# Fitting a nanobody to a helical face of a halobacterial dehydratase

This site poses a problem of mixed chemistry. Acidic, basic and polar side chains lie among nonpolar ones on a largely helical surface, bordered by strands and loops. A binder has to cover the greasy parts without depriving the polar groups of partners.

The target is a dehydratase from Halobacteria, possibly a single domain of it: MDAPSQGDTYTFERTFTREDVEQFAEVSQDTQARHTEPDEDGRLMVHGLLTATLPTKIGGDLDVLAASMEFEFTRPVYTGDTVTCVCTVESVEERPQRYDLSIDTVCRNESETVVLRATIDGHIWKD

The starting binder is a nanobody (VHH): DVQLQASGGGSVQAGGSLRLSCVASQNVSSFLFMGWYRQVPGSQRERVALIFAMLTNYAGSVEGRFTISRDNAKNSIYLQMNNLKPEDSAVYYCRAYEGSDYWGQGTQVTVSS

Here is the predicted structure of the unmutated complex.
């Protein structure tokens, strides 16, 4: 696979289920009531880090090894919500042994409201 | 149909090392979670290590000794087990989750004193 170019965009979406949140609560050991006890509408709040798996799934598909990630969680996400994550390659710098990348991320719900912003700096190693 | 193949178990003396491998029939980044569990006869399976996104989680009893890692090119996750102790003896199972649970066959790890 060729390395990404500046301006390339990648999209991934996920509808978060109650099972997803329950599994993530166990895995992360973040079992606060908002993530484990349904609200009046039968929903659980999705962990911020669970939403953050969307851009990291995209990074994994590109073989990016993240050096740092910065997340801003701007609105709550609930079970049943579909979140669409768009990653844009902001820069690519070629080195002798690797590519250095900066990736900008915006995730939106079905109402087009931003729920997550992220910046990921990382590397793709050459063979 | 997701298939997981675990391997790398065996017998070692206390203080030794083993590396477990789990090969998936699809891209390992397509799962929300993957990881390793272990079970001794008569007990429930217990979590050993999980990998989700860029985060890892370890049981307290193995922290600092075991390392989970992912290799997307080989559709695999690994468990590097160092400084093994007799209490680490168990059948180790690979797990993947994406809407449903998938479990590999167990691989036996036996640590003698």
């Amino acid at each position: 696979m060729d390395a990404p170019s500046q301006g390339d965009t990648y999209t991934f979406e996920r509808t978060f289920t109650r099972e997803d949140v329950e599994q993530f609560a166990e895995v992360s050991q973040d079992t606060q009531a908002r993530h484990t006890e349904p609200d009046e509408d039968g929903r659980l709040m999705v962990h911020g880090l669970l939403t953050a798996t969307l851009p990291t799934k995209i990074g994994g598909d590109l073989d990016v090894l993240a050096a740092s990630m910065e997340f801003e969680f701007t609105r709550p996400v609930y079970t049943g919500d579909t979140v669409t994550c768009v990653c844009t390659v902001e820069s690519v710098e070629e080195r002798p042994q690797r590519y250095d990348l900066s990736i900008d991320t915006v995730c939106r719900n079905e109402s087009e409201t931003v729920v997550l912003r992220a910046t990921i700096d990382g590397h793709i190693w050459k063979d | 149909d997701v298939q997981l193949q675990a391997s790398g178990g065996g017998s070692v003396q206390a203080g030794g090392s083993l590396r477990l491998s789990c090969v998936a029939s699809q891209n390992v980044s397509s799962f929300l979670f993957m990881g390793w569990y272990r079970q001794v006869p008569g007990s429930q399976r217990e979590r050993v290590a999980l990998i989700f996104a860029m985060l890892t989680n370890y049981a307290g009893s193995v922290e600092g000794r075991f390392t989970i890692s992912r290799d997307n090119a080989k559709n695999s996750i690994y468990l590097q087990m160092n400084n093994l102790k007799p209490e680490d003896s168990a059948v180790y199972y690979c797990r993947a989750y994406e809407g449903s649970d998938y479990w590999g066959q167990g691989t036996q790890v036996t640590v003698s004193s």

Residues are numbered sequentially along each chain, not by an antibody scheme. Every structure and outcome here is computed, and none comes from a measurement. Each trial is compared with the reference, meaning the best design up to that point.

## The three binding loops

What happens when S29D+F52N+N57Q alters the binder's CDR1 and CDR2 together? The variant underperforms the starting design in silico by a wide margin, and no reliable complex is predicted. In the reference, Ser29 hydrogen-bonds to the target's Asp61, Phe52 rests against its Phe24 and Val27, and Asn57 only grazes Val27. Placing an acid beside an acid and a polar amide on a nonpolar patch could both hurt, but this trial cannot separate the changes.

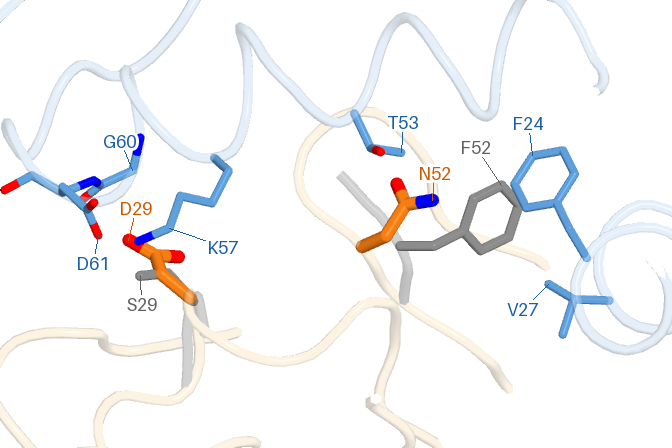
F52N and S29D, laid onto the earlier pose near target Phe24, Val27 and Asp61, with old side chains gray, new ones orange and target residues blue. In every panel, a dashed line is a polar contact in that particular model; the discussion ignores those that don't recur across predictions.

How does R95P, at the base of CDR3, fare? It underperforms severely, leaving the binder's placement uncertain. Arg95 hydrogen-bonds to the target's Gln23. Proline cannot donate that bond and also restricts the backbone, so the loss may reflect the missing contact, a distorted loop or both.

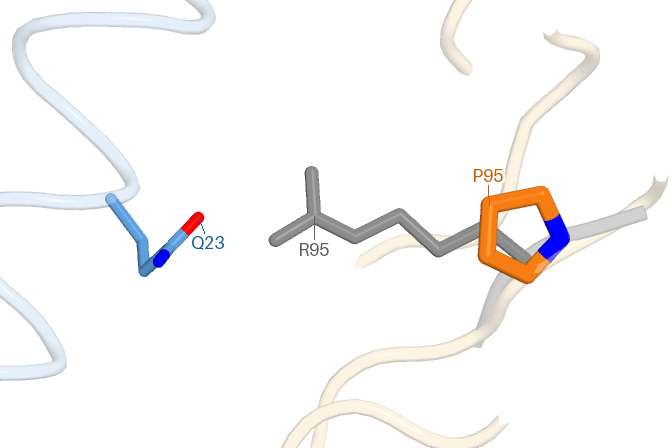
R95P, laid onto the earlier pose beside target Gln23.

What does S30N do in CDR1? It performs about level with the reference and is not kept. Ser30 has no consistent partner, whereas the longer Asn30 hydrogen-bonds to the target's Lys57. An exposed bond like this may simply replace one with water.

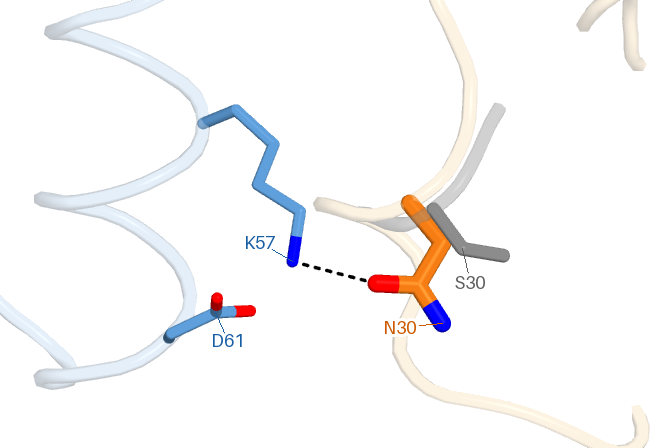
S30N with target Lys57 and Asp61.

What follows when F33M+F52M+Y97V replaces an aromatic residue in each loop? The design underperforms heavily in silico and has no dependable docked arrangement. In the reference, Phe33 covers the target's Gln23 and Val27, and Phe52 its Phe24 and Val27. Tyr97 lies along target Glu19, Asp20 and Gln23, hydrogen-bonding to both the side chain and backbone of Asp20. The replacements are nonpolar but lack the flat rings, and valine has no side-chain group for those bonds. Each change's share of the loss is unknown.

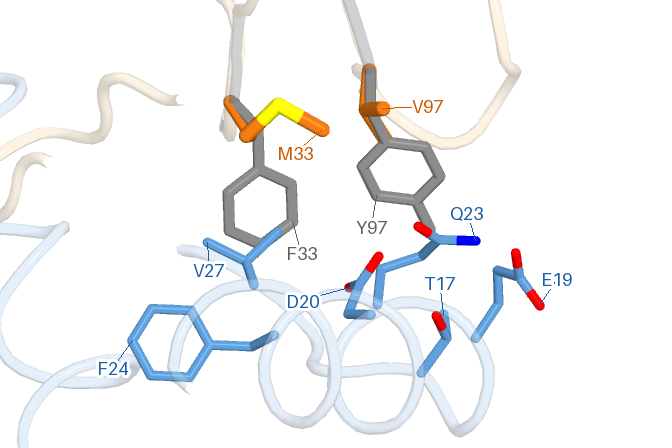
Y97V and F33M, laid onto the earlier pose near target Asp20, Gln23, Phe24 and Val27.

What comes of D101V, which removes a charge from CDR3? This variant outperforms the reference and takes its place. Asp101 makes no lasting contact, and Val101 just brushes the target's Gln23. Elsewhere, binder Leu32 gains contact with target Arg14, while binder Phe52 loses Val27. So light a touch explains little, though shedding a negative charge near an acid-rich helix may help.

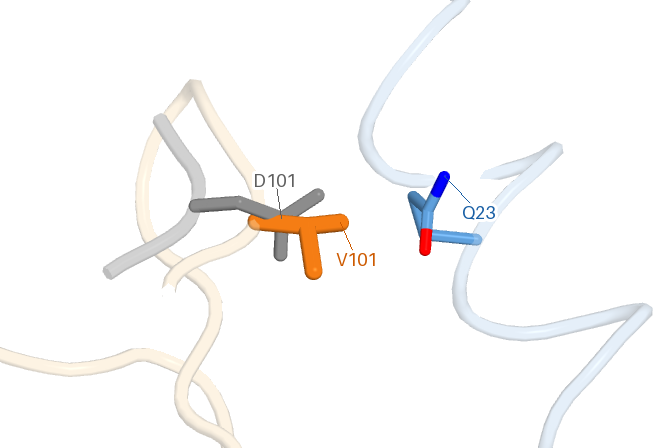
D101V beside target Gln23.

## CDR2 and the surface around the target's Thr56

Does it matter if M54L exchanges a flexible side chain for a branched one? The predicted result is about even, so Met54 stays. Methionine reaches the target's Thr56, Gly59, Gly60, Val64, Ala66 and Ile120. Leucine keeps Thr56, Gly60 and Ile120 and touches Met69 in place of the others. This mostly nonpolar area seems to accept either shape.

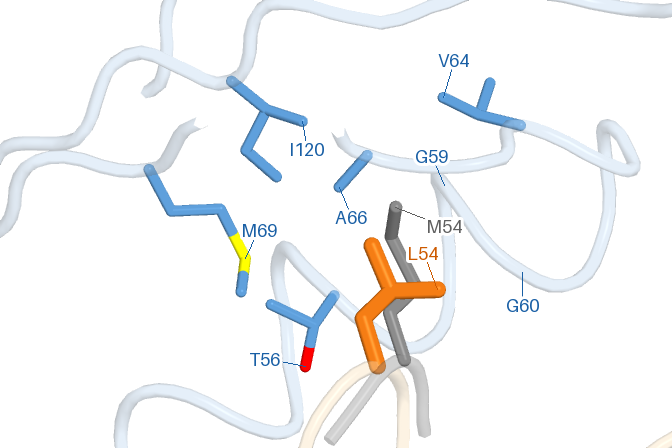
M54L among target Thr56, Gly60, Val64, Met69 and Ile120.

What is the effect of A53Y, a much larger side chain next door? In silico it outperforms the reference, and it is carried forward. Tyr53 meets the same target residues as alanine, namely Thr53, Thr56 and Lys57, but its ring presumably covers more of them. The binder's Leu55 also gains contact with Thr56, and its framework Arg47 forms a hydrogen bond to the backbone of target Val27. Part of the benefit may therefore come from a shift in how the binder sits.

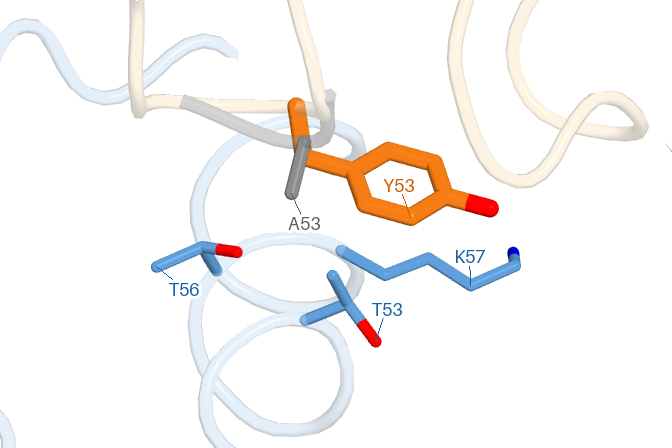
A53Y against target Thr53, Thr56 and Lys57.

## CDR3 and its neighbours along the polar rim

How does the design respond to M54I+R95A+E98L, spanning CDR2 and CDR3? It underperforms by a large margin, with no trustworthy model of the complex. Alanine cannot make Arg95's hydrogen bond to the target's Gln23, and leucine cannot make Glu98's salt bridge to its Arg14. Isoleucine, branched near the backbone, may also fit poorly where Met54 stretches toward target Met69 and Ile120. No single change can be blamed.

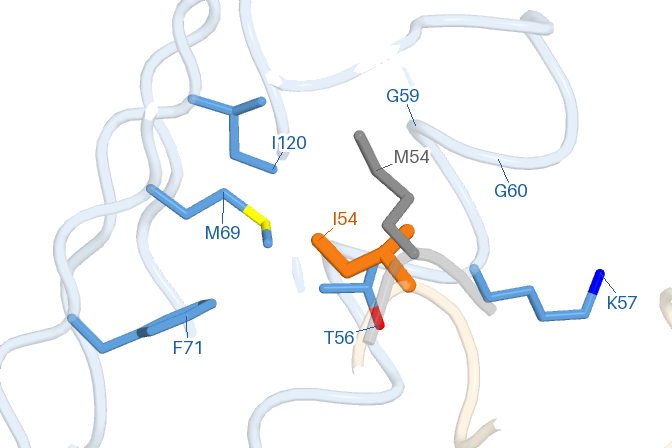
M54I, laid onto the earlier pose near target Thr56, Gly60, Met69 and Ile120.

And R95M+Y97H+G99T, all within CDR3? The reference far outperforms this variant, whose docking is left unresolved. Methionine keeps some of Arg95's length but not its ability to donate a bond to target Gln23. Histidine is shorter than the Tyr97 that binds target Asp20 in the model. Threonine adds bulk and stiffness where Gly99 skims target Glu19. Any of these could unsettle the loop.

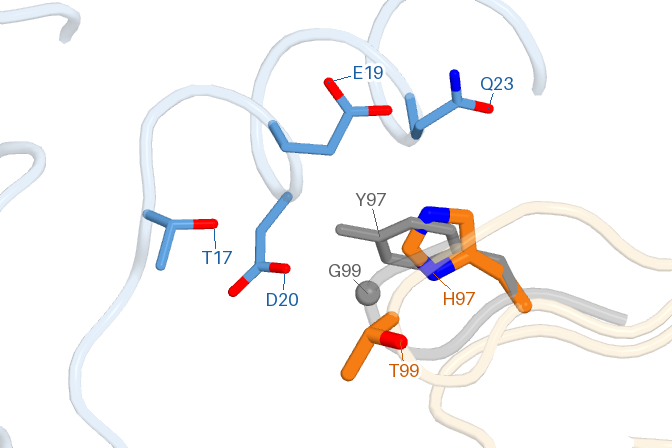
Y97H and G99T, laid onto the earlier pose near target Glu19, Asp20 and Gln23.

## The CDR1 and CDR2 side chains around the target's Thr53

What does L32M do in CDR1? It underperforms in silico, so Leu32 remains. Leucine touches the target's Arg14, Asp20, Leu50 and Thr53, and methionine keeps all but Thr53. Binder Tyr53 gains a hydrogen bond to Arg14, and binder Arg95 a salt bridge to target Glu26, yet these do not compensate. Leucine's forked end probably fills this space better.

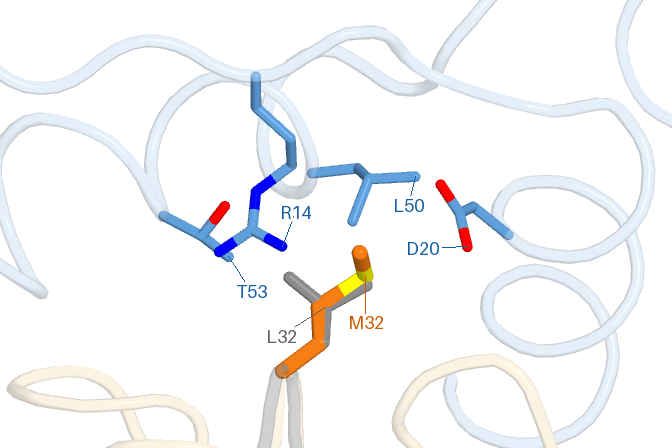
L32M with target Arg14, Asp20, Leu50 and Thr53.

How does L32I+F52I+L55P turn out? It underperforms drastically, and the prediction settles on no convincing complex. Besides Leu32's contacts, this disturbs those of Phe52 with the target's Phe24 and Thr53, and of Leu55 with its Thr56 and Met69. All the replacements are nonpolar, so shape is the likelier problem: isoleucine branches early, and proline constrains CDR2. Which matters most is unresolved.

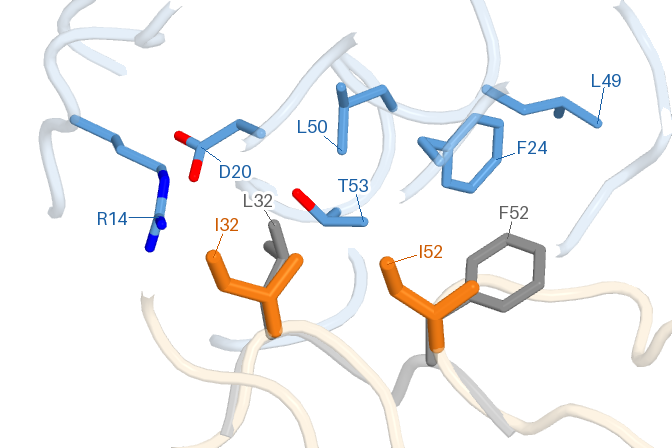
L32I and F52I, laid onto the earlier pose near target Phe24, Leu50 and Thr53.

What about F52L+N57D+E98D, in CDR2 and CDR3? The combination outperforms the reference in silico, and all three changes are kept. Leu52 preserves the contacts with the target's Phe24 and Thr53. Binder position 57 has no regular partner before or after, and the shorter Asp98 gives up the salt bridge to target Arg14. Meanwhile binder Phe33 reaches target Leu50, Leu55 reaches Phe71, and Val101 settles against Gln23. A closer overall fit is plausible, though this trial alone credits no one change.

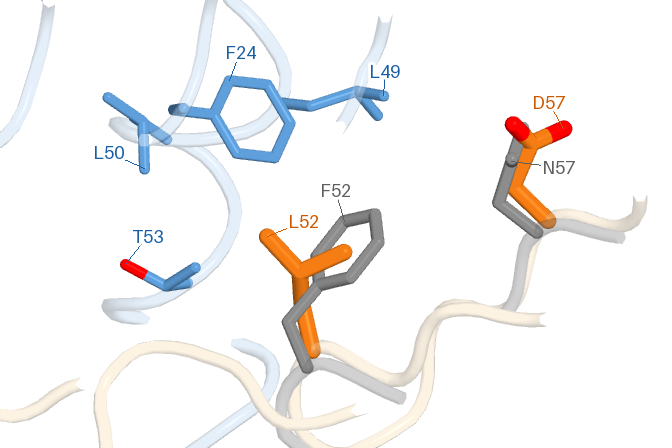
F52L and N57D with target Phe24, Leu49, Leu50 and Thr53.

What does L52F show by restoring the ring while both aspartates stay? It underperforms, and Leu52 is retained. Phenylalanine touches the target's Leu49 as well as Phe24 and Thr53, but binder Phe33 loses its contact with target Leu50. Leucine is thus favored in this background, perhaps because the larger ring keeps a neighbour from settling in.

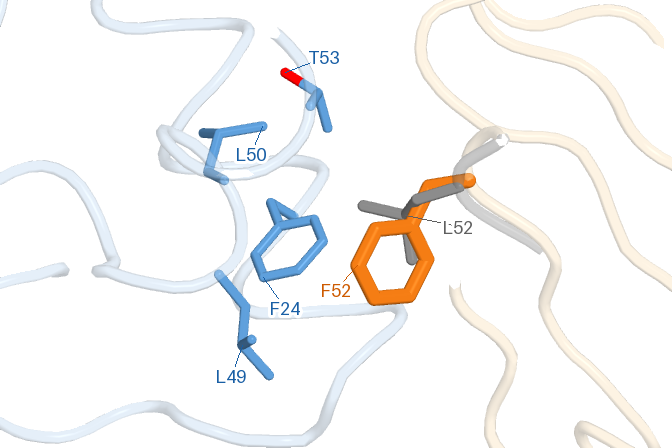
L52F with target Phe24, Leu49, Leu50 and Thr53.

Where does L32Q+Y53E+Y97N, a set of polar replacements, lead? The variant underperforms greatly in silico, and its position on the target is uncertain. Glutamine puts an amide where Leu32 meets the target's Leu50 and Thr53. Tyr53 now hydrogen-bonds to target Arg14 while covering Thr53, Thr56 and Lys57; glutamate might suit the basic residues but offers little covering surface. Asparagine lacks Tyr97's reach toward target Asp20. Lost packing is a likely shared cause.

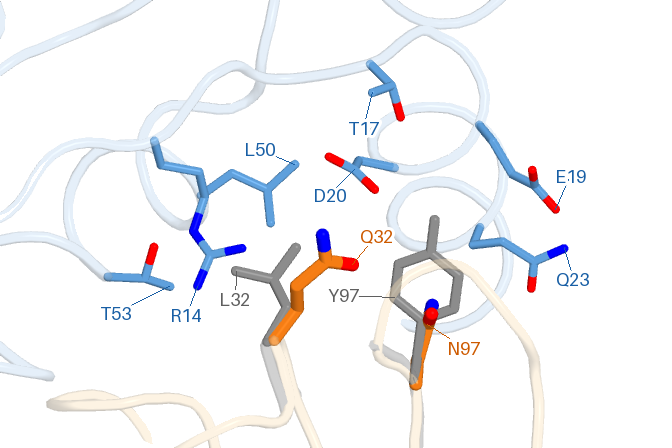
L32Q and Y97N, laid onto the earlier pose near target Arg14, Asp20, Gln23, Leu50 and Thr53.

## Side chains facing the target's Gln23, Asp61 and Asp20

How does V101Q, an amide in CDR3, compare? The reference outperforms it by a long way. Gln101 hydrogen-bonds to the target's Gln23, which valine only leans against. However, binder Ser29 loses a hydrogen bond to target Lys57, and binder Phe33 loses target Leu50. The new bond may come at the cost of the wider fit. Since valine beats both aspartate and neutral glutamine, charge alone cannot explain the preference, and a compact nonpolar group seems to suit this position.

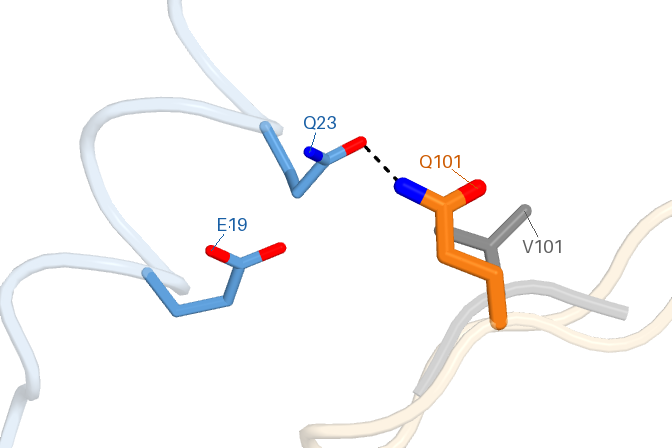
V101Q near target Glu19 and Gln23.

What does S29D do on its own in CDR1? It underperforms in silico and is dropped. Ser29 hydrogen-bonds to the target's Lys57 and Asp61, whereas aspartate brings a like charge close to Asp61. Nearby, the binder's framework loses both Arg70's salt bridge to Asp61 and Asn72's hydrogen bond to the backbone of target Gly60. Repulsion probably loosens this whole edge.

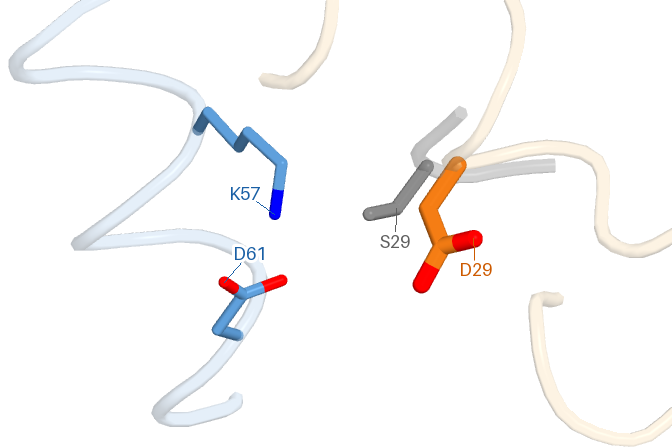
S29D beside target Lys57 and Asp61.

What happens with Y97H alone, exchanging one CDR3 ring for another? It underperforms sharply, and no credible complex emerges. Tyr97 lies along the target's Glu19, Asp20 and Gln23 and hydrogen-bonds to Asp20's side chain and backbone. Histidine can also form hydrogen bonds, but it probably lacks the length and geometry for these. This change could by itself account for the earlier result with R95M+Y97H+G99T.

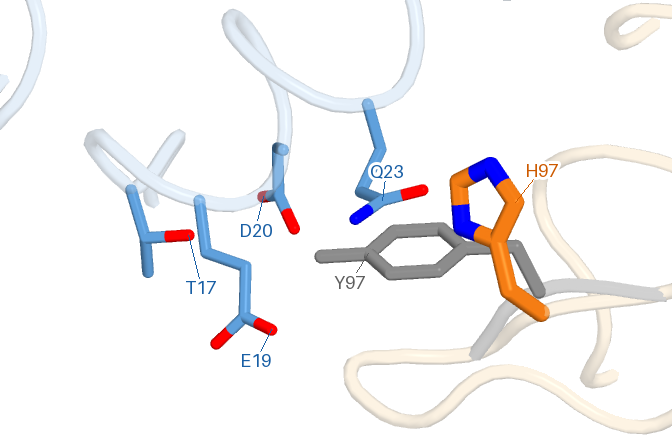
Y97H, laid onto the earlier pose near target Thr17, Glu19, Asp20 and Gln23.

## The assembled interface

The best design carries F52L+A53Y+N57D+E98D+D101V. It far outperforms the starting nanobody in silico, and its interface is predicted with confidence.

Its sequence is: DVQLQASGGGSVQAGGSLRLSCVASQNVSSFLFMGWYRQVPGSQRERVALILYMLTDYAGSVEGRFTISRDNAKNSIYLQMNNLKPEDSAVYYCRAYDGSVYWGQGTQVTVSS

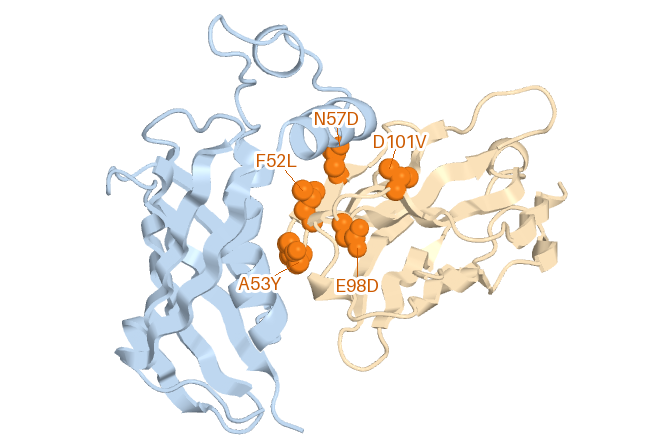
The whole final complex, with the target pale blue, the binder pale orange and side chains that differ from the start as orange spheres.

## What this target wants

The predictions favor a well-fitted nonpolar centre. On the binder, that means leucine at 32 against the target's Leu50 and Thr53, leucine at 52 against Phe24, and tyrosine at 53 across Thr53, Thr56 and Lys57. Methionine and leucine serve about equally at 54. Phe33 and Leu55 extend the modelled packing, though neither was tested alone.

Around that centre, the models favor the binder's Tyr97 at target Asp20, and its Arg95 and a compact nonpolar residue at 101 beside Gln23, although proline is the only lone replacement tried at 95. Small, neutral Ser29 suits the target's Lys57 and Asp61, with framework Arg47, Arg70 and Asn72 adding polar contacts. The salt bridge from binder position 98 appears dispensable.

The predictions argue against an acid at binder position 29, proline at 95, histidine at 97, methionine at 32, and aspartate or glutamine at 101. They also warn against adding a hydrogen bond or a larger side chain for its own sake, since a local gain can cost contacts elsewhere on the target.